# Fitting a minibinder to a Clostridium DUF4829 protein

A phenylalanine sits on a helix of our target, a DUF4829 domain-containing protein from Clostridium, where the first and second helices of a 94-residue minibinder meet around its ring.

Target sequence: MKSAFRYAPVIFITTTLLRLNTVYDGSFRMNSTNNVVLGYQNKQPVINEANFQQTKAQVEFFKQALDQLGATTPEQVVTLWVKAEETRNGVFHYAVACNELKKKIIEEWGNPQKSFWIIGTSSPWLDRYEIVSKKKLNDLSYEIKIKYFWTTSAGQSEPTENTLVIIKYKDIWCVKEVK

Starting binder: SSASEERKELFKKSAPYIKVVLKEQAEILEQILEQLEGEESEEQEEFNEEQKMQIMQLVNIHEAVLVFFEQDAPELAEEVAENKEMIEKVRAML

The two are predicted to dock like this:
């Protein structure tokens, strides 16, 4: 009983994911039943419309899961942060950003539910990265400098660098700032 | 850290439920892929641009969640790999 309280966030995530699959499928079918005549007329839109509404609901539930997860170590923050560049998937930046940085990401890239969050579509591509330095500022923060090595169709591009200011808040590590 | 170990333990206890969710997600991705690959006869079997945008959002968000499971829930490796494969196939059709 007492151990269940410490697991509430992950239990909530799994329950939310299960509810997504049952609520929308069942709810949409019940609505179609109440509109029997319209249900026949909606057979074609139901296929495409049902998939569209289910996709929107899944995006919202996974966003809620990401908002509750977060990195449990500074190393996981860096791995996930760089994963955005490796996959061109900006959701990874959102997932490990602290709340203030999340707001800036939304302002710049739009609401996750209304955008692809694709970061880059052509050259250059990330080849590899290196941790140049890792400075412990205190027990709750690090400053981590990362060097990125890029590739283009014409060969290697100039490396770039940035620095992540990573802080710990309520047992979760997040990127507060990118210098 | 103790938070990292607590998360791994919770994922281990929740694995049966998470496996069900991941299998259902893989089935949904398969249905989406079949519709993207199927084009014949009925015009409404094609997703419009707004629907394709939403599918890309789902793929990107789901990918991020899968990496958390990959890192902290080795019990789910098979289901994670299946979902990653489906995501790649869907993404290639968009």
């Amino acid at each position: 009983m007492k151990s269940a309280f410490r697991y509430a966030p992950v239990i909530f995530i799994t329950t939310t994911l299960l509810r997504l699959n049952t609520v929308y499928d069942g709810s949409f079918r019940m609505n179609s039943t109440n509109n029997v005549v319209l249900g026949y007329q909606n057979k074609q839109p139901v296929i495409n419309e049902a998939n569209f509404q289910q996709t929107k609901a899944q995006v919202e539930f996974f966003k809620q899961a990401l908002d509750q997860l977060g990195a449990t170590t500074p190393e996981q923050v860096v791995t996930l942060w760089v994963k955005a560049e490796e996959t061109r998937n900006g959701v990874f930046h959102y997932a490990v950003a602290c709340n203030e940085l999340k707001k800036k990401i939304i302002e710049e890239w739009g609401n996750p539910q209304k955008s692809f969050w694709i970061i880059g579509t052509s050259s250059p591509w990330l080849d590899r990265y290196e941790i140049v330095s890792k400075k412990k500022l205190n027990d709750l923060s690090y400053e981590i400098k990362i060097k990125y090595f890029w590739t283009t169709s014409a060969g290697q591009s100039e490396p770039t660098e940035n620095t992540l200011v990573i802080i710990k808040y309520k047992d979760i590590w997040c990127v507060k700032e990118v210098k | 850290s103790s938070a990292s170990e607590e998360r791994k333990e919770l994922f281990k206890k929740s694995a049966p439920y998470i496996k069900v969710v991941l299998k259902e997600q893989a089935e949904i991705l398969e249905q989406i892929l079949e519709q993207l690959e199927g084009e014949e006869s009925e015009e409404q079997e094609e997703f419009n641009e707004e629907q394709k945008m939403q599918i890309m959002q789902l793929v990107n968000i789901h990918e991020a969640v899968l990496v958390f499971f990959e890192q902290d829930a080795p019990e789910l490796a098979e289901e994670v790999a299946e979902n990653k494969e489906m995501i790649e196939k869907v993404r290639a059709m968009l």

That phenylalanine is target F62, and its hydrophobic neighbours include V59, L66 and L69. Each round makes one change to the current lead, meaning the best design so far. All structures and binding effects here are model predictions, so experiments might tell a different story.

## Round 1: E63->K

Q: What does reversing a charge on the binder's second helix do?

A: With E63->K, computed binding goes down sharply. The glutamate hydrogen-bonds to target N89 and rests against T87 and F92. Lysine finds no lasting partner, and the binder shifts. Its amine cannot accept a hydrogen bond as a carboxylate can, which may explain the loss.

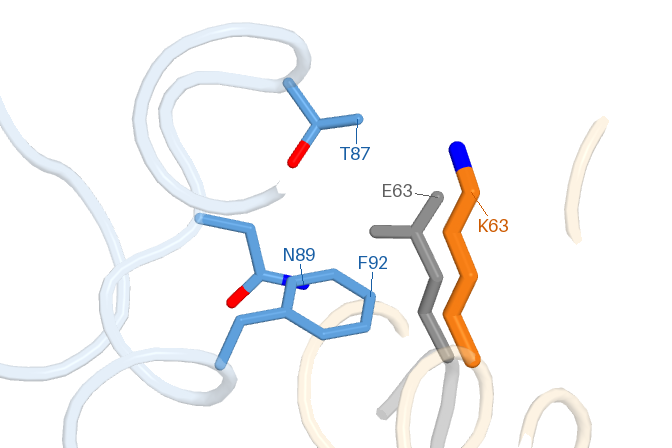
E63->K, with the old side chain in gray, the new one in orange, and target T87, N89 and F92 in blue. Each close-up shows one of several predicted models, with close polar atoms joined by dashes; the discussion ignores those that don't recur across predictions.

## Round 2: L58->Y

Q: How does an aromatic ring fare in place of this second-helix leucine?

A: L58->Y is predicted to strengthen binding and joins the current lead. Both side chains lie against target T55, Q58 and F62, while binder Q54 gains a hydrogen bond to the target's T55 backbone. The broader ring plausibly fits the same surface more closely.

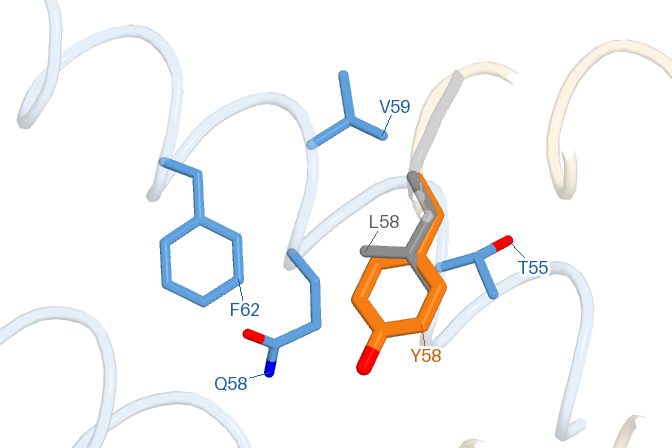
L58->Y beside target T55, Q58, V59 and F62, with the old binder overlaid on the new pose.

## Round 3: I28->L

Q: Does side-chain branching matter at this first-helix position?

A: I28->L leaves computed binding about level, so isoleucine stays. Isoleucine only grazes target Q54 and Q58, whereas leucine settles against target N51 and Q54. Rearranging a hydrocarbon among these polar residues seems to offer little.

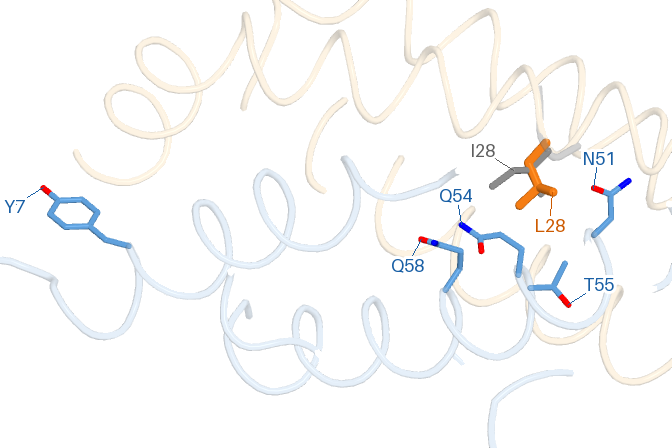
I28->L near target N51, Q54 and Q58.

## Round 4: R7->N

Q: What happens when an arginine early in the first helix becomes a short amide?

A: R7->N scores far below the current lead. Arginine hydrogen-bonds to the backbone of target L69 and G70 and lies along L69 and T72. Asparagine probably lacks the reach for this, though the variant cannot be placed reliably, so its contacts are unknown.

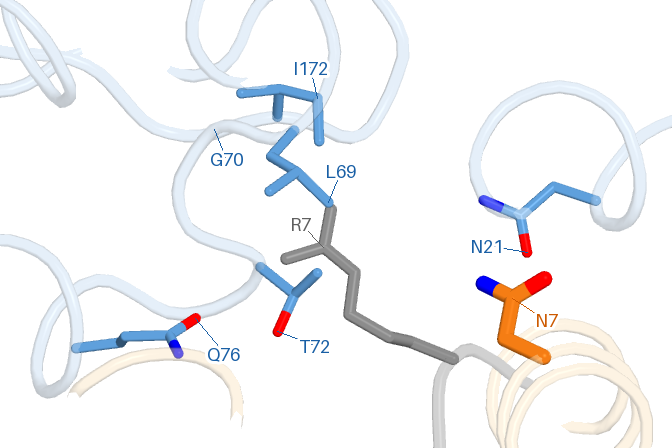
R7->N near target L69, G70 and T72, with the variant overlaid on the earlier design's pose.

## Round 5: R91->E

Q: How does a charge reversal on the third helix play out?

A: R91->E is predicted to weaken binding and is dropped. Arginine just brushes target N89, and glutamate makes no consistent contact. So faint an interaction does not readily explain the result.

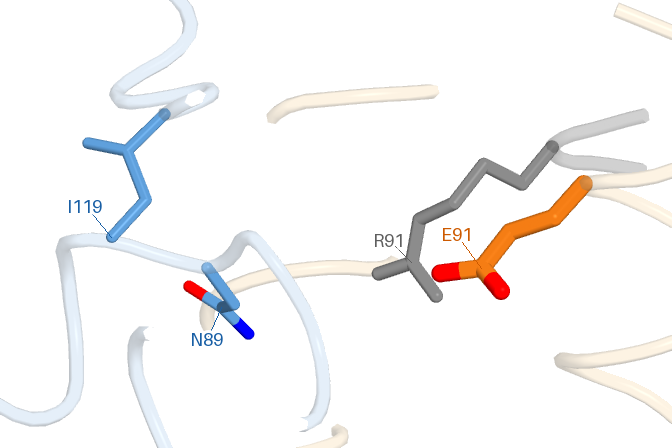
R91->E with target N89 and I119.

## Round 6: Q71->I

Q: What if a glutamine late in the second helix turns hydrophobic?

A: Computed binding goes down with Q71->I, so glutamine stays. Its hydrogen bond to target Q76 gives way to packing against Q76 and L80. Elsewhere, binder V21 and E24 pick up target L18 and N21, but binder Q54 loses its backbone bond. The added packing apparently cannot repay the lost hydrogen bonds.

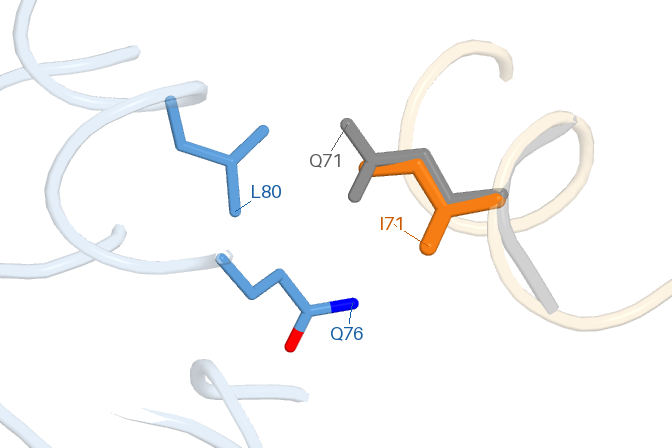
Q71->I beside target Q76 and L80, with the old binder overlaid on the new pose.

## Round 7: E24->Q

Q: What comes of swapping a first-helix acid for its amide?

A: E24->Q scores above the current lead and is carried forward. Glutamate has no stable partner, while glutamine hydrogen-bonds to target N21 and leans on target Y24. Binder E27 also gains a hydrogen bond to that tyrosine, and I28 packs against it. A neutral side chain may help this stretch of helix settle.

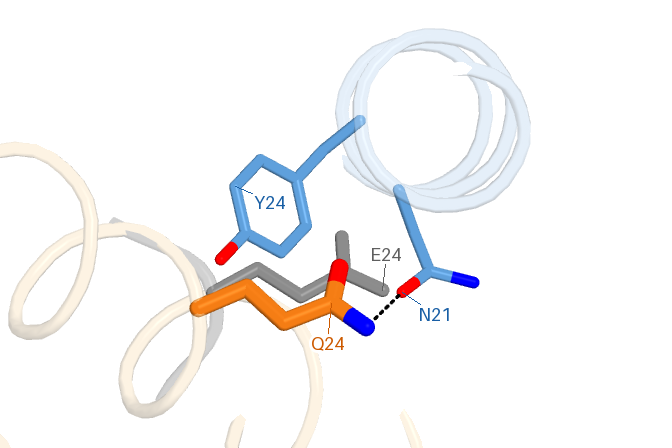
E24->Q with target N21 and Y24, the old binder superimposed on the new pose.

## Round 8: A64->Y

Q: How does a much larger residue fare at this second-helix alanine?

A: A64->Y sends computed binding steeply down. Alanine nestles among target L66, V91 and F92. Tyrosine keeps the latter pair but trades L66 for A95, and the binder moves, costing its Q24 the contacts with target N21 and Y24. The ring is probably too bulky for the original fit.

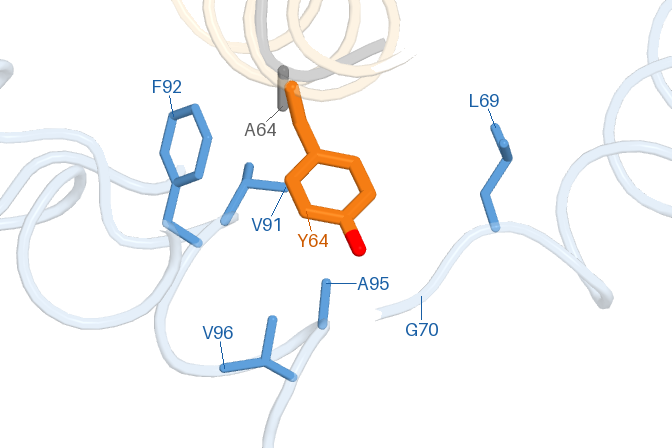
A64->Y among target V91, F92 and A95, with the old binder overlaid on the new pose.

## Round 9: I61->F

Q: What does an aromatic ring do one helical turn earlier?

A: Computed binding goes up with I61->F, which enters the current lead. Phenylalanine keeps isoleucine's contacts with target V59, F62, K63 and L66 and also reaches V91. This largely hydrophobic patch appears to have room for the ring.

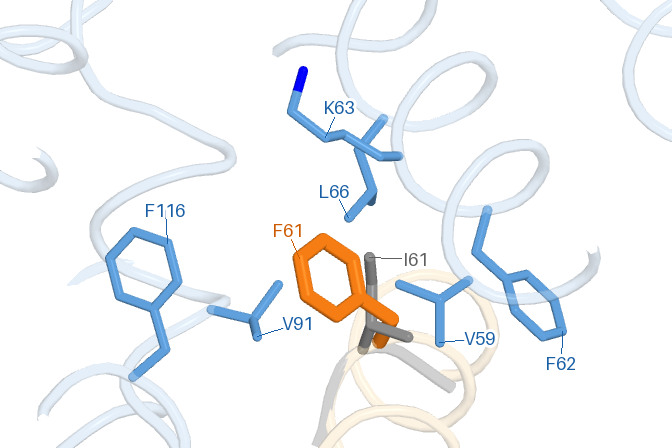
I61->F among target V59, F62, K63, L66 and V91.

## Round 10: R7->Q

Q: How does glutamine, a longer amide than asparagine, do at binder position 7?

A: R7->Q is predicted to weaken binding greatly. Glutamine only skims target L69 and G70, without arginine's backbone hydrogen bonds. Binder S4 replaces A3 against target T72, and binder V21 and Q25 lose packing on target L20 and F62. An amide seems a poor substitute for arginine's long, donor-rich side chain.

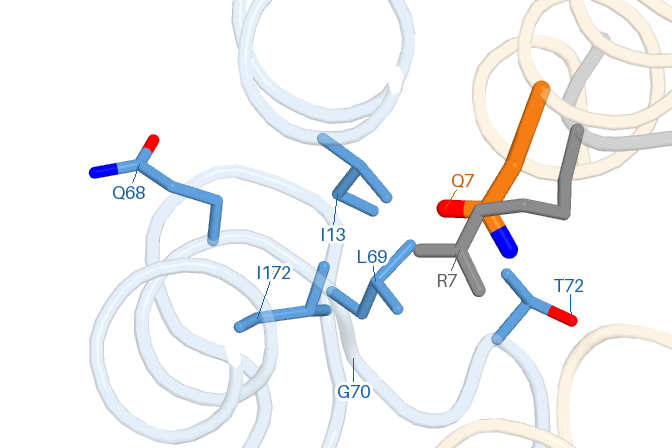
R7->Q near target L69, G70 and T72.

## Round 11: R7->E

Q: And what about a negative charge at the same position?

A: R7->E scores far below the current lead, so arginine remains. Glutamate hydrogen-bonds to the backbone of target Y7 and A8 instead of L69 and G70. The binder shifts, with its F11 moving from target L69 to Y7. A carboxylate cannot donate hydrogen bonds to backbone carbonyls, which likely leaves it unable to hold arginine's site.

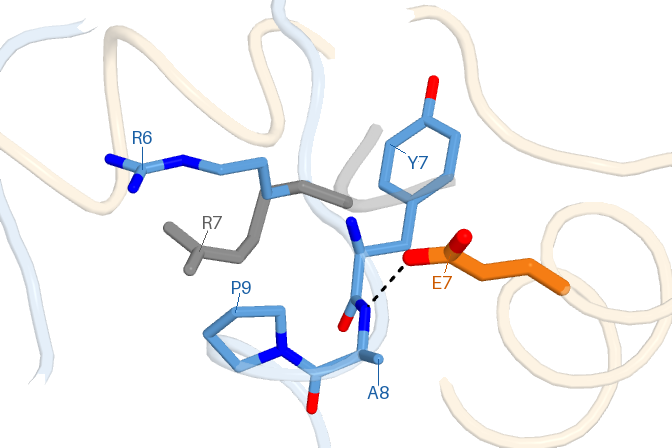
R7->E beside target Y7 and A8, with the old binder overlaid on the new pose.

## Round 12: E43->F

Q: Does an aromatic residue in a binder loop make a difference?

A: Computed binding holds about steady with E43->F, and the change is not kept. Neither residue stays in touch with the target. A salt bridge appears between binder E6 and target R6, without evident benefit.

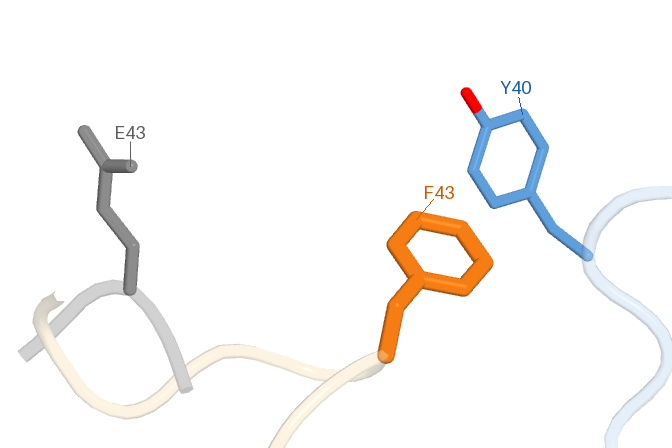
E43->F with target Y40, the old binder superimposed on the new pose.

## Round 13: Q54->Y

Q: What does tyrosine do near the start of the second helix?

A: Q54->Y scores about level with the current lead, which stays in place. Both residues press against target F52 and K56, but tyrosine lacks the hydrogen bond to the T55 backbone. Its wider packing surface may offset that loss.

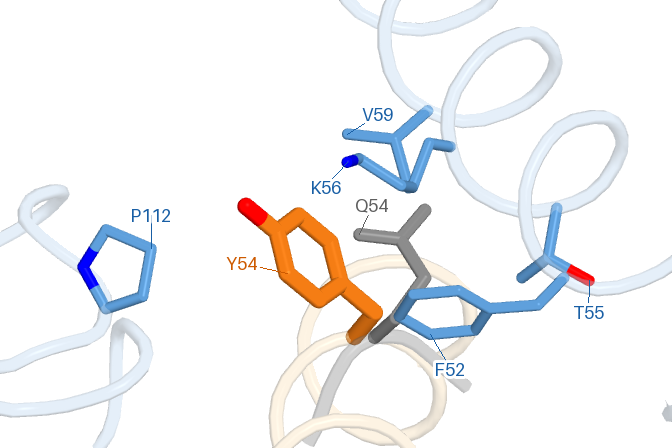
Q54->Y beside target F52, T55 and K56.

## Round 14: Q24->D

Q: What happens with a short acid at binder position 24?

A: Q24->D leaves predicted binding essentially unchanged, and glutamine is retained. In the current lead, glutamine rests on target N21 and Y24, whereas aspartate hardly reaches N21. Binder Q57 loses target V59, while binder E6 gains a salt bridge to target R6, perhaps in compensation. Charge alone therefore seems not to explain round 7.

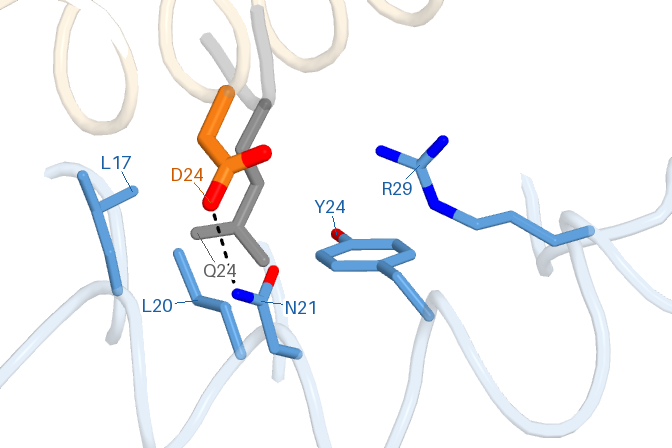
Q24->D near target N21 and Y24.

## Round 15: A64->G

Q: What follows from removing the methyl group at binder position 64?

A: A64->G is predicted to weaken binding severely, so alanine stays. Packing against target L66, V91 and F92 dwindles to a glancing touch on F92. The binder shifts, losing hydrogen bonds to target Q58 and the T55 backbone. Glycine probably leaves a gap and may also loosen the helix.

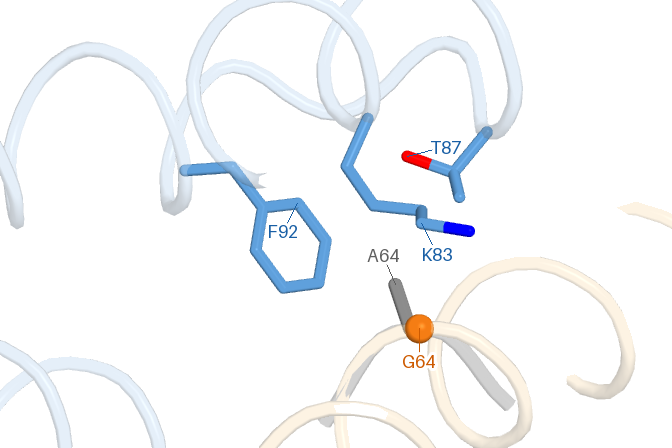
A64->G near target K83, T87 and F92, with the old binder overlaid on the new pose.

## The final design: L58->Y, E24->Q and I61->F

The best design is the one from round 9. It carries these three changes, and its computed binding is far above that of the starting binder.

Final sequence: SSASEERKELFKKSAPYIKVVLKQQAEILEQILEQLEGEESEEQEEFNEEQKMQIMQYVNFHEAVLVFFEQDAPELAEEVAENKEMIEKVRAML

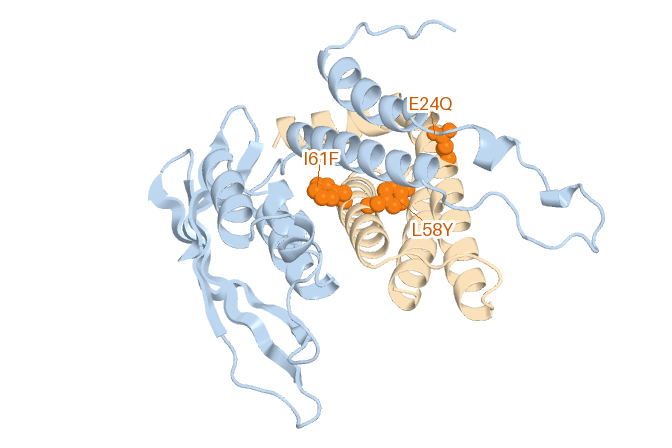
The final complex, with the target in pale blue, the binder in pale orange and the changed side chains as orange spheres.

## What this target wants from a binder

The predictions favor a second helix that covers the surface around target F62 with aromatic rings, namely binder Y58 and F61, alongside the hydrophobic V65 and F68. Size has to suit each spot, however. At binder position 64, facing target L66, V91 and F92, alanine is strongly preferred to both bulky tyrosine and bare glycine.

Around that core, the predictions favor particular polar partners: binder R7 for the backbone of target L69 and G70, binder E63 for target N89, and binder Q71 for target Q76. At binder position 24, glutamine does better than glutamate, although aspartate roughly matches it in a later design. Binder positions 28, 43 and 54 tolerate the changes tried, with no clear gain.

The changes to avoid, on these predictions, are an amide or acid in place of binder R7, a reversed charge at E63 or R91, and a hydrophobic swap that gives up Q71's hydrogen bond.